A surface rich in aromatic rings, with charged groups scattered among them, poses a double problem for a binder, which must cover the rings closely without leaving polar atoms buried and unpaired. The site examined here, on a gamma-glutamylcyclotransferase AIG2-like domain-containing protein from Cyanophyceae, is such a surface, formed largely by loops. All structures and binding effects described below were computed, and none was measured.

Target sequence: MLKVFVYGTLKPGEINYQRYCDQVAEVQEAIAYGKLFALPFGYPAAIFPENYLVRGYVLSFLDSTVLTALDELEDYHPDRLASQNDYQRHRVEVYHSNLEPLAKVWTYSMSRQKIAAYGGVFIKNGWWDFKLDYIF

The starting design was a helical minibinder of 77 residues: MTYYERFLDSIIRGDSEMEHRMSKIATILVDVMRDFGLDRLADRIDDRNGDGTLTLEEMQAAARELLAEVERQKAEQ

Computed backbone of the complex, before any changes:
């Protein structure tokens, strides 16, 4: 079973959940230690691990072929330098809301350098929502 | 400035970072257009994005139209 931690446009109720996650088998609220940023492009980025909490979901899929589509969405290509990708895919420790261990799953992160270059704004409470106002 | 306004402003500026990821951002723009009731515009942009013919100029024009509608609805509240 493929498991991916999502914290942005792939969250249930967000546009890319509808587009990519039709075959999702399980949805579980989860937290990871990281820093979350709002990008002016209408989607977020995160750095893992960090000493803040990022709130999101673990999406579980029986069919692992969805990972190819998610890699395309996130501009992740394992065959090229990390600097050439928008996001990097890696494993992350995730936790229940009460911070008990849950799993080690896939996620997508972005370098601090790219986030800064794009004008990312830190989201201290770890929850990205397009309807919330951030100080840009 | 709201996140919506910052998002639309970034599209209107149209720098190389925006242009490089235009298809991804257009998906989000379409979603926001539907939230504000601009369904015909959203359908047009979505179709052009999906067939690879969407230009930066078309995207910027759509963002300006949406920004005007955002401001119009804000004034009515």
């Amino acid at each position: 079973m493929l498991k991916v931690f999502v914290y942005g446009t792939l969250k249930p109720g967000e546009i890319n959940y509808q587009r990519y996650c039709d075959q999702v088998a399980e949805v579980q609220e989860a937290i990871a230690y990281g820093k979350l940023f709002a990008l002016p492009f209408g989607y977020p980025a995160a750095i893992f691990p960090e000493n803040y909490l990022v709130r999101g979901y673990v999406l579980s899929f029986l069919d692992s072929t969805v990972l190819t589509a998610l890699d395309e969405l996130e501009d992740y290509h394992p065959d090229r330098l990390a600097s050439q990708n928008d996001y990097q895919r890696h494993r992350v420790e995730v936790y229940h809301s009460n911070l008990e261990p849950l799993a080690k799953v896939w996620t997508y992160s972005m370098s601090r350098q790219k986030i800064a270059a794009y004008g990312g704004v830190f989201i201290k409470n770890g929850w990205w929502d397009f309807k919330l106002d951030y100080i840009f | 400035m709201t996140y919506y306004e910052r998002f639309l402003d970034s599209i209107i500026r149209g720098d190389s970072e925006m242009e490089h990821r235009m298809s991804k951002i257009a998906t989000i723009l379409v979603d926001v257009m539907r939230d504000f009731g601009l369904d015909r515009l959203a359908d047009r942009i979505d179709d052009r994005n999906g067939d690879g013919t969407l230009t930066l100029e078309e995207m910027q024009a759509a963002a300006r139209e949406l920004l005007a509608e955002v401001e119009r609805q804000k004034a009515e509240q």

Its first helix lay along target residues A38 to G42, with binder Y3 hydrogen-bonded to target W128 and the backbone of target L39. Its second helix ran from target Y118 past Y43 to I15. Each trial mutated the incumbent, the best design so far, and was compared with it.

Trial 1 was T2→R + H20→Y. Binder T2 had rested against target D133, while binder H20 only grazed target D75. The pair left a binder predicted to be much weaker. No reliable binding mode emerged, so neither enlarged side chain could be singled out as the cause.

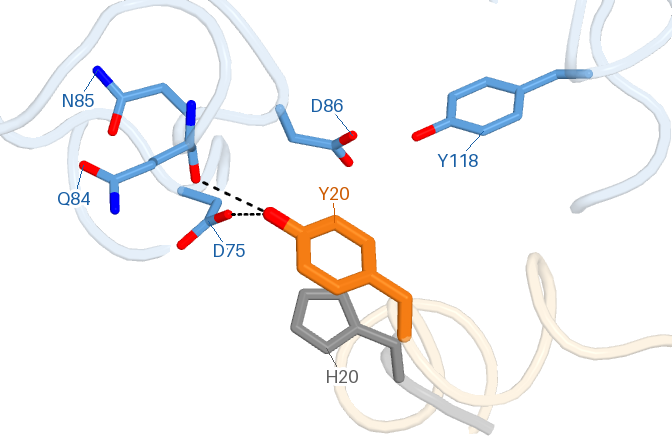
H20→Y near target D75 and D86, with the old side chain gray, the new one orange and target residues blue. Here and below, any dashes link polar atoms that lie close in one sampled model; the discussion ignores those that don't recur across predictions.

In trial 2, K24→V replaced a lysine that lay against target Y43 and L73 and formed a salt bridge with target E74. Predicted binding worsened sharply, and the variant could not be placed with confidence. Lysine offers a hydrocarbon stem and a charged tip, and valine probably fell short in both reach and charge.

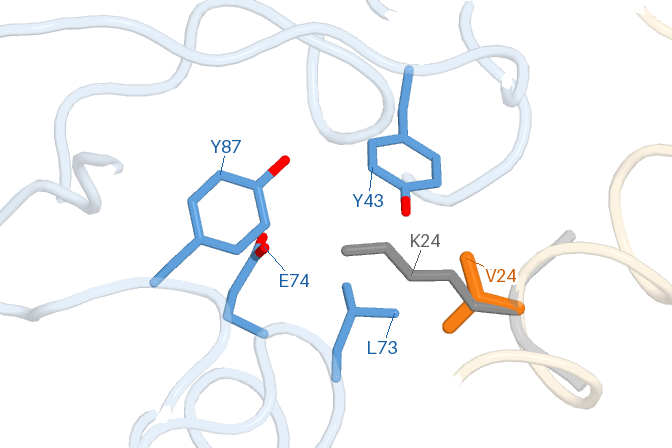
K24→V beside target Y43, L73 and E74.

Trial 3, D31→Q, changed an aspartate touching target I15. The variant's modelled binding underperformed the incumbent's. Glutamine still touched I15, and binder Y3 gained a backbone hydrogen bond to target D133, so the contacts did not explain the decline.

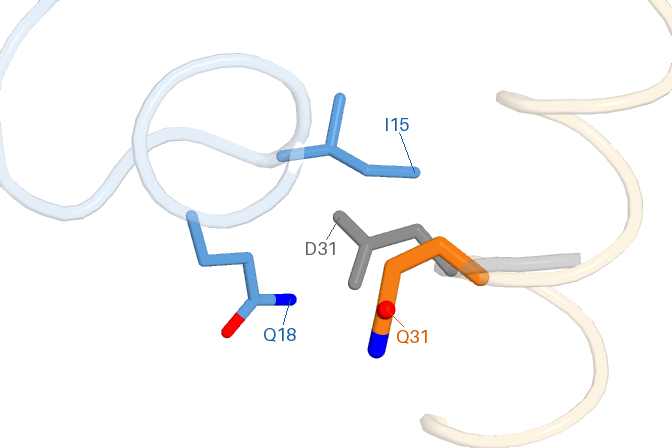
D31→Q beside target I15 and Q18.

Trial 4 introduced Y4→R where the tyrosine met target F130. The computed interface was likely far worse than the incumbent's. Arginine kept that contact, while binder E17 lost touch with target Y118. A flexible, charged chain may have been a poor substitute for a ring against phenylalanine.

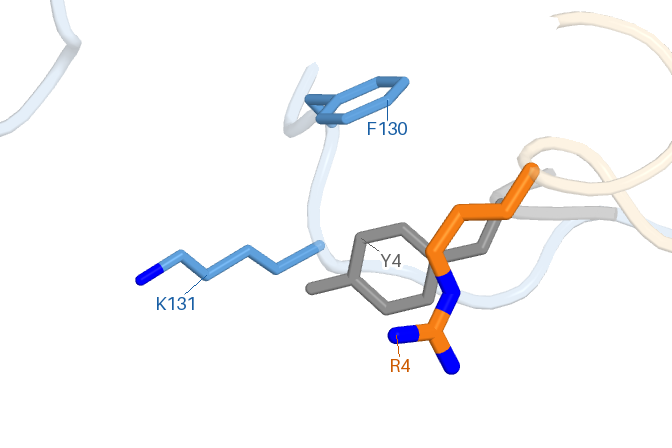
Y4→R near target F130 and K131.

Trial 5 combined F7→Y + I25→S. Binder F7 had nestled among target F41, G42 and F130, and binder I25 had leaned on target F41. The variant was predicted to perform far worse than the incumbent. Tyrosine kept the same neighbours and serine hydrogen-bonded to the F41 backbone. Despite new polar contacts elsewhere, binder Y3 lost its hydrogen bond to target W128, and binder S10 its bond to the target P40 backbone. Either added hydroxyl could have unsettled this nonpolar cluster.

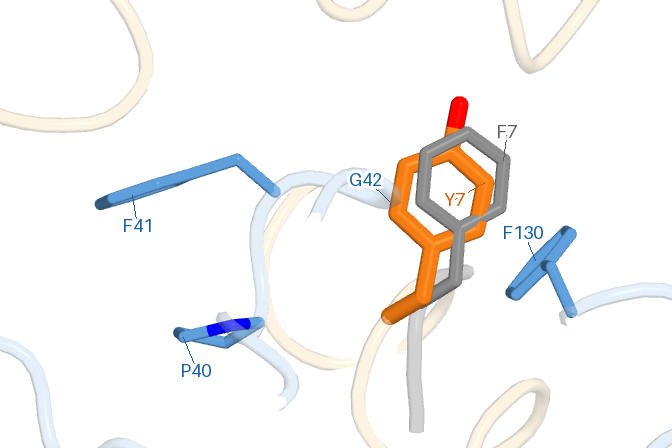
F7→Y among target P40, F41, G42 and F130.

In trial 6, I25→L exchanged the isoleucine on target F41 for its isomer. This was expected to leave a much weaker binder. Leucine still met F41 and some contacts formed elsewhere, but binder Y3 parted from target A38 and binder F7 from target F130. Moving a single branch point apparently altered how the first helix sat, suggesting that shape mattered beyond hydrophobicity.

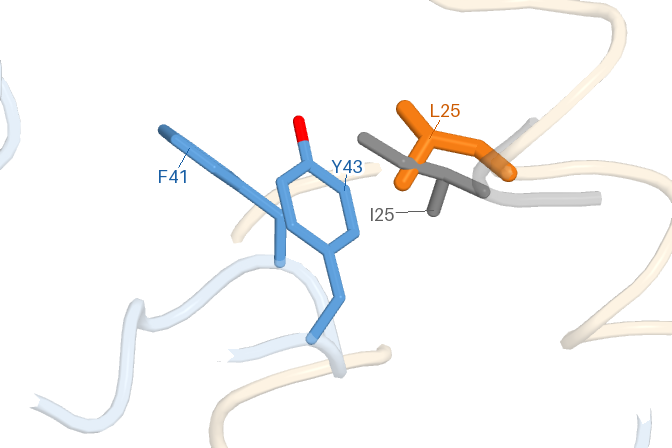
I25→L beside target F41 and Y43.

Trial 7 was E17→K + R21→F. Both binder residues had touched target Y118; R21 also hydrogen-bonded to it, lay on target F41 and formed a salt bridge with target D86. Computed binding deteriorated greatly, with no dependable arrangement of the complex. Phenylalanine could reproduce neither of arginine's polar bonds, although the charge reversal at position 17 might also have contributed.

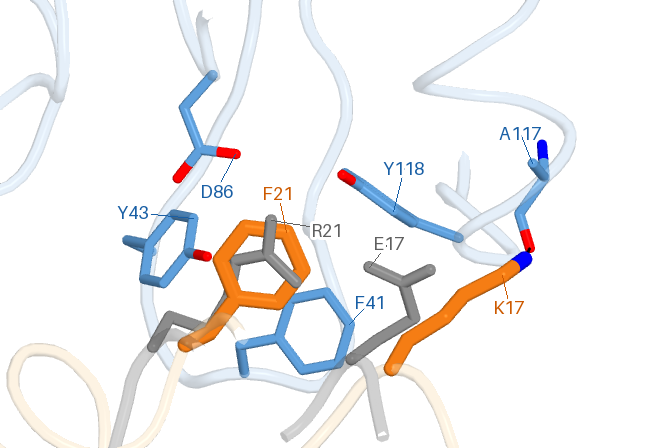
R21→F and E17→K near target F41, D86 and Y118.

Trial 8 paired S10→N + I28→M. Binder S10 had hydrogen-bonded to the target P40 backbone, and binder I28 had contacted target G42, Y43 and F130. The variant's predicted binding outperformed the incumbent's, and both mutations were carried forward. Asparagine settled against target P40 and F41, methionine kept F130 while reaching target T9 and I15, and binder D46 gained a salt bridge with target R19. Methionine's longer, pliable chain plausibly fitted this recess better, but the credit could not be divided.

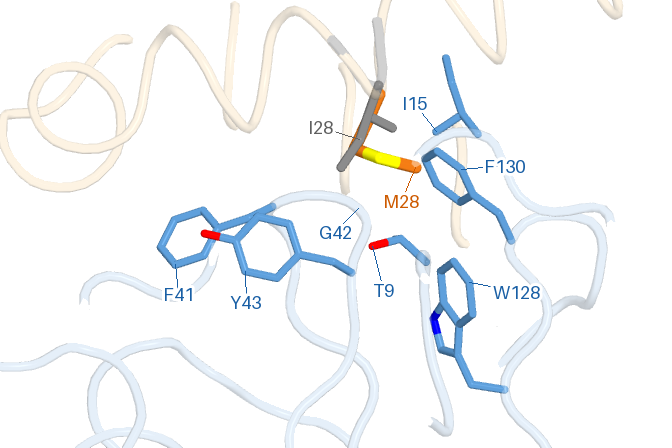
I28→M among target T9, I15, G42, Y43 and F130.

Trial 9 applied F7→Y + E17→F to the new incumbent, altering the ring amid target F41, G42 and F130 and the glutamate on target Y118. The modelled interface was likely much poorer, and its geometry remained uncertain. The recurrence of F7→Y cast suspicion on its hydroxyl, without excluding the bulky ring at position 17.

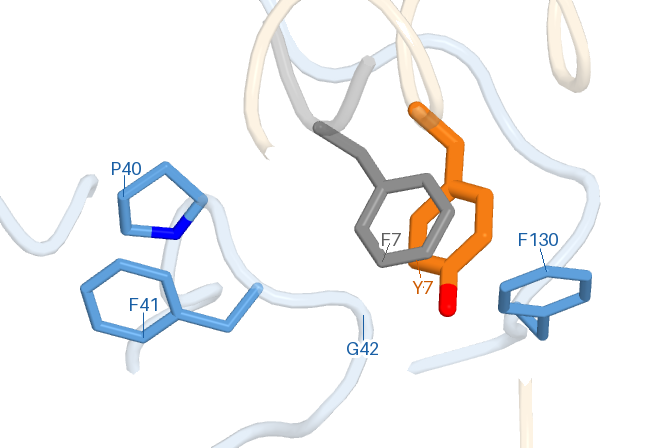
F7→Y near target F41, G42 and F130.

Trial 10, E17→Q, neutralised that same glutamate on target Y118. The variant was predicted to perform about on par with the incumbent, which was retained. Glutamine preserved the contact, implying that the negative charge contributed little.

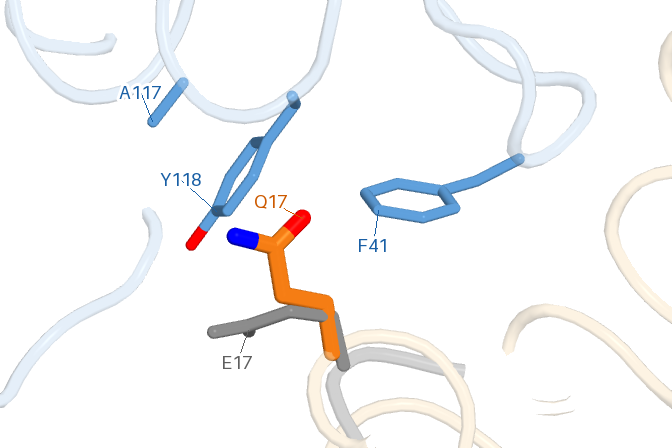
E17→Q near target A117 and Y118.

Trial 11 tested R21→Y, removing the arginine that linked target F41, Y118 and D86. It left what was computed to be a far weaker binder, with no convincing placement. As with phenylalanine earlier, a rigid, neutral ring seemed unable to replace a long cation that could lie along aromatic faces while donating hydrogen bonds.

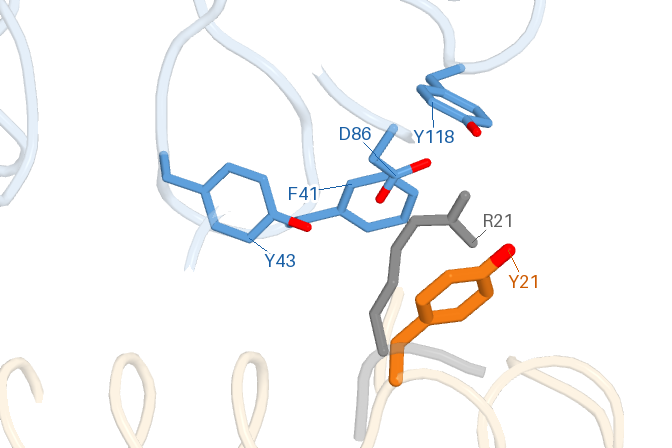
R21→Y, laid onto the earlier design's pose, near target F41, D86 and Y118.

Trial 12 made T2→R alone, at the loop residue touching target D133. Predicted binding worsened markedly. Arginine touched D133 but formed no salt bridge with it. Binder T27, M28 and D31 gained contacts, yet binder Y3 lost both its packing and its hydrogen bond with target W128. Disturbing that neighbouring tyrosine probably outweighed the gains.

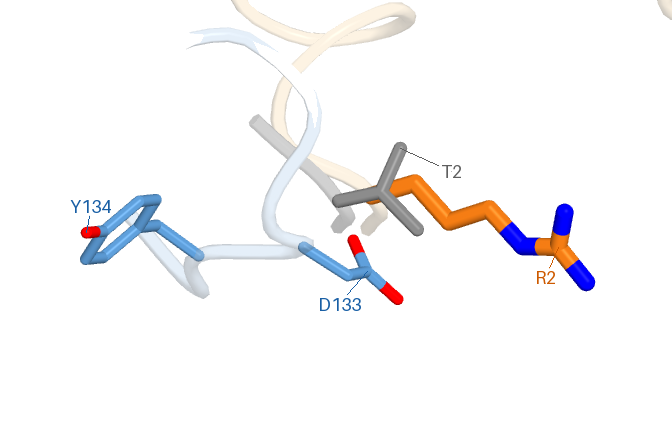
T2→R beside target D133 and Y134.

Trial 13 was R6→Q + K24→N. Binder R6 had lain against target P40 and F136. Binder K24, besides meeting target Y43, L73 and E74, now also hydrogen-bonded to the L73 backbone. The variant's computed binding fell far below the incumbent's, and no trustworthy complex was obtained. Both replacements were shorter and uncharged; losing the lysine was a plausible cause, though not an isolated one.

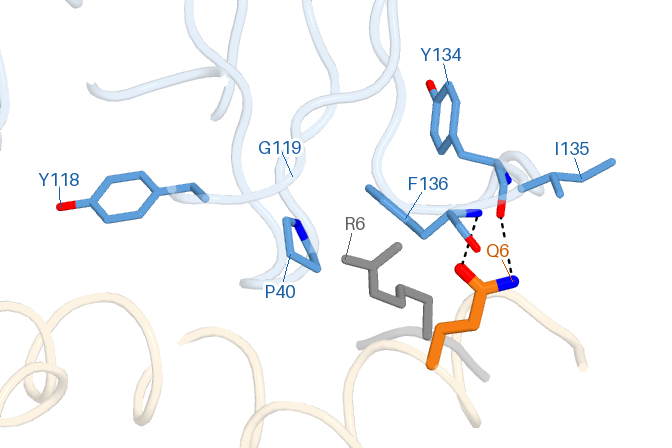
R6→Q near target P40 and F136.

Trial 14 joined Y4→H + K24→R, changing the ring on target F130 and the lysine at target Y43, L73 and E74. The predicted interface was likely far inferior. Histidine made no persistent target contact. Arginine kept Y43 and the E74 salt bridge and reached target Y87, but lost L73 and its backbone hydrogen bond. Either loss could have mattered, and conserving the charge did not rescue the pair.

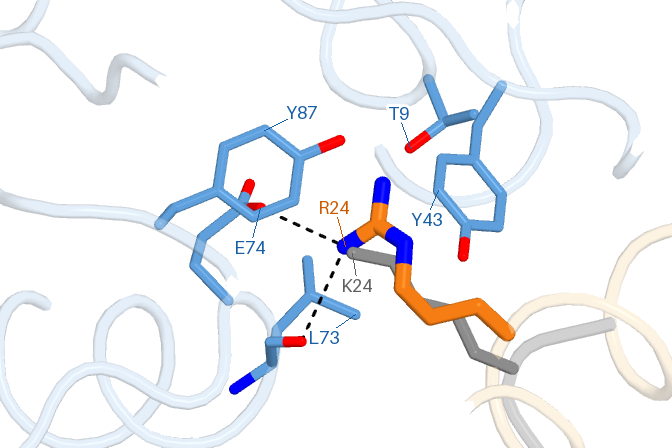
K24→R among target Y43, L73, E74 and Y87.

In trial 15, Y4→F removed only the hydroxyl of the tyrosine on target F130. The variant performed far worse than the incumbent in the prediction. The ring now met target Y134 instead. Although the second helix gained contacts, binder Y3 lost target Y134 and F136, and binder R6 lost target P40. The hydroxyl had shown no hydrogen bond to the target, so its role was unclear, but it may have helped orient the ring.

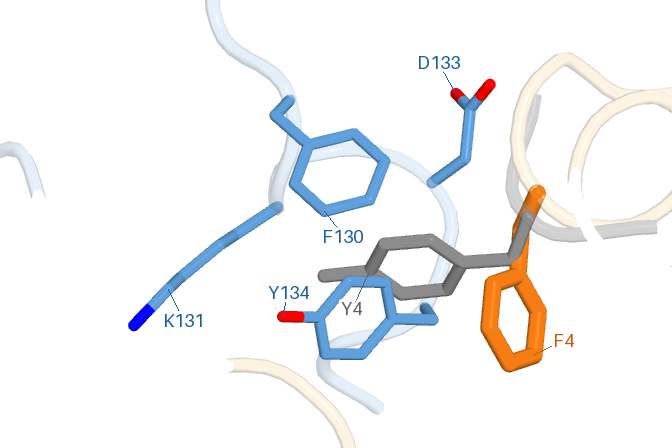
Y4→F near target F130 and Y134.

Trial 16 coupled F7→Y + V30→A, at the ring amid target F41, G42 and F130 and a valine that scarcely reached target R19. The result was a much weaker predicted binder with no well-defined position. Since V30 was peripheral, the hydroxyl was again the likelier culprit, although F7→Y was never tested alone.

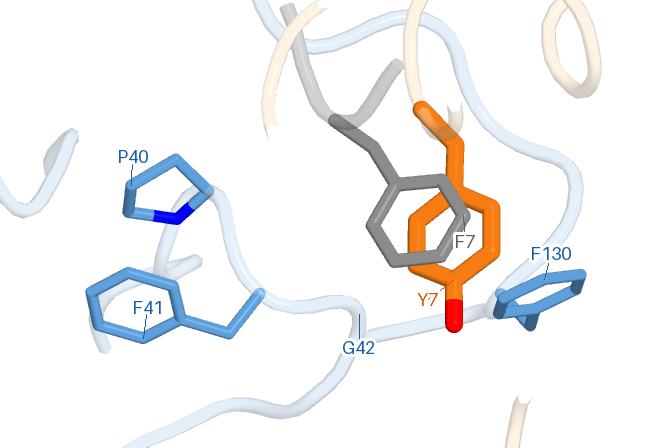
F7→Y beside target P40, F41, G42 and F130.

Trial 17 repeated K24→V on the current incumbent, whose lysine engaged target Y43, L73 and E74. Modelled binding again worsened steeply, and no credible pose was found. The apparent need for a long, cationic side chain had evidently survived the changes at binder positions 10 and 28.

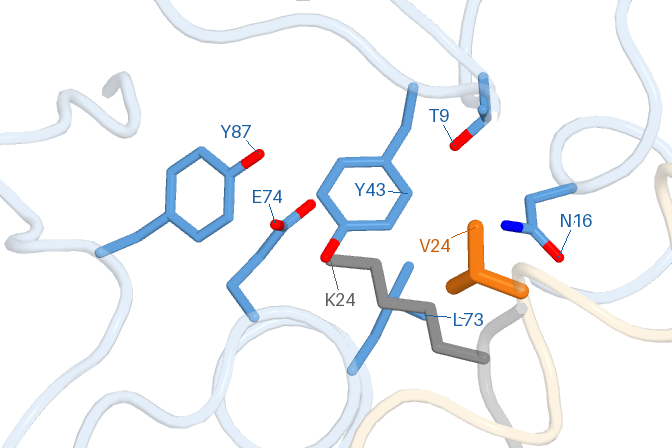
K24→V near target Y43, L73, E74 and Y87.

Trial 18 was Y4→K + M28→T. Both binder residues had touched target F130, with M28 also reaching target T9 and I15. The variant's predicted binding trailed the incumbent's by a wide margin, and its docking was unresolved. Both mutations withdrew nonpolar surface from around F130, a reasonable explanation that could not be assigned to either one.

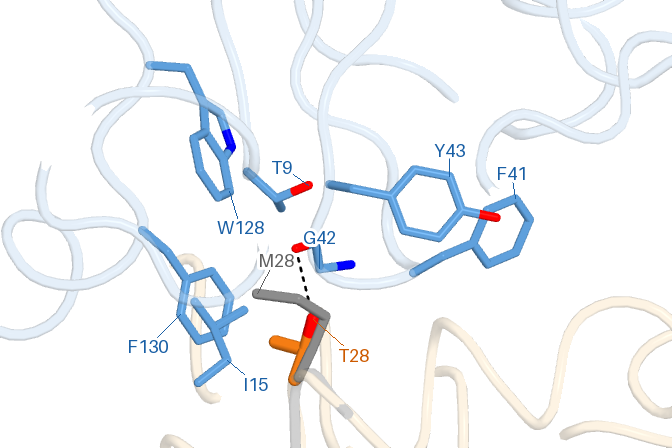
M28→T among target T9, I15 and F130.

Trial 19, R6→W, replaced the arginine lying against target P40 and F136. The computed interface was likely better than the incumbent's, and the mutation was kept. Tryptophan retained both partners and added target A38, L39 and V121. Binder Y3 exchanged target Y134 for L132 and binder M28 reached target G42, while binder T2 and E17 lost their contacts. Arginine had made no salt bridge here, and the broad indole probably covered this nonpolar patch more fully.

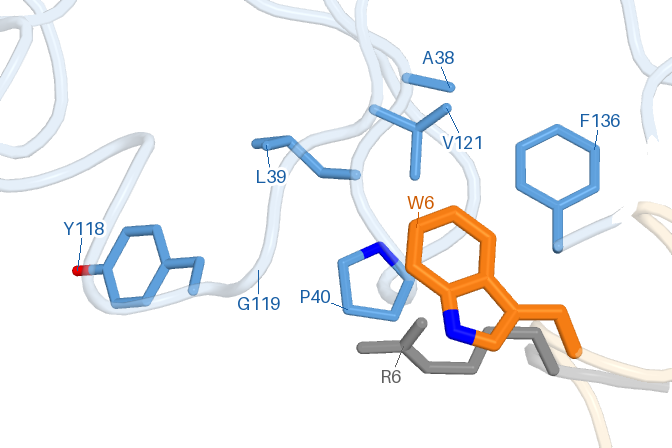
R6→W among target A38, L39, P40, V121 and F136.

The best design overall carried R6→W + S10→N + I28→M. It was predicted to bind far better than the starting design, with a confidently modelled interface.

Final sequence: MTYYEWFLDNIIRGDSEMEHRMSKIATMLVDVMRDFGLDRLADRIDDRNGDGTLTLEEMQAAARELLAEVERQKAEQ

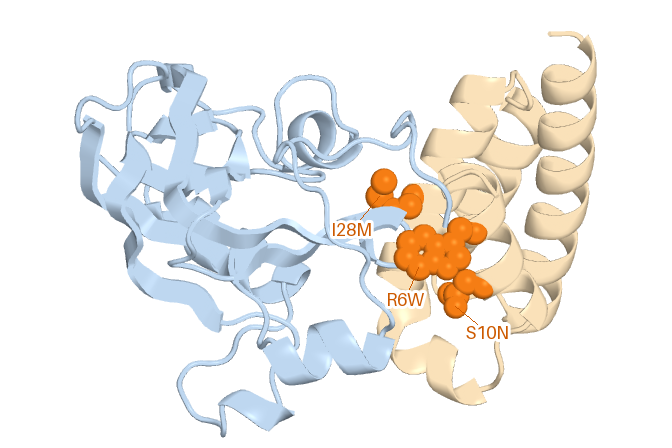
The final complex, with the target pale blue, the binder pale orange and side chains that differ from the start as orange spheres.

The predictions favored an aromatic face on the binder's first helix: tryptophan at position 6 over the patch around target P40, tyrosine at 4 on target F130, and phenylalanine at 7 beside target F41 and G42. Binder Y3, never mutated, appeared to anchor this face through hydrogen bonds to target L39 and W128. On the second helix, they favored isoleucine at 25 against target F41 and methionine at 28 toward target T9 and I15, the latter supported only together with asparagine at 10. Long cations completed the interface, with arginine at 21 on target F41 and Y118, and lysine at 24 reaching target L73 and E74. Position 17 accepted glutamate or glutamine.

The predictions disfavored shortening K24, putting a ring in place of R21, and introducing arginine at 2, glutamine at 31 or, less certainly, a hydroxyl at 7. Even Y4→F and I25→L carried large computed penalties, so chemical similarity was a poor guide among the closely fitted residues. Added bulk was favored most clearly where a charged side chain had lain on nonpolar target surface without an ionic partner.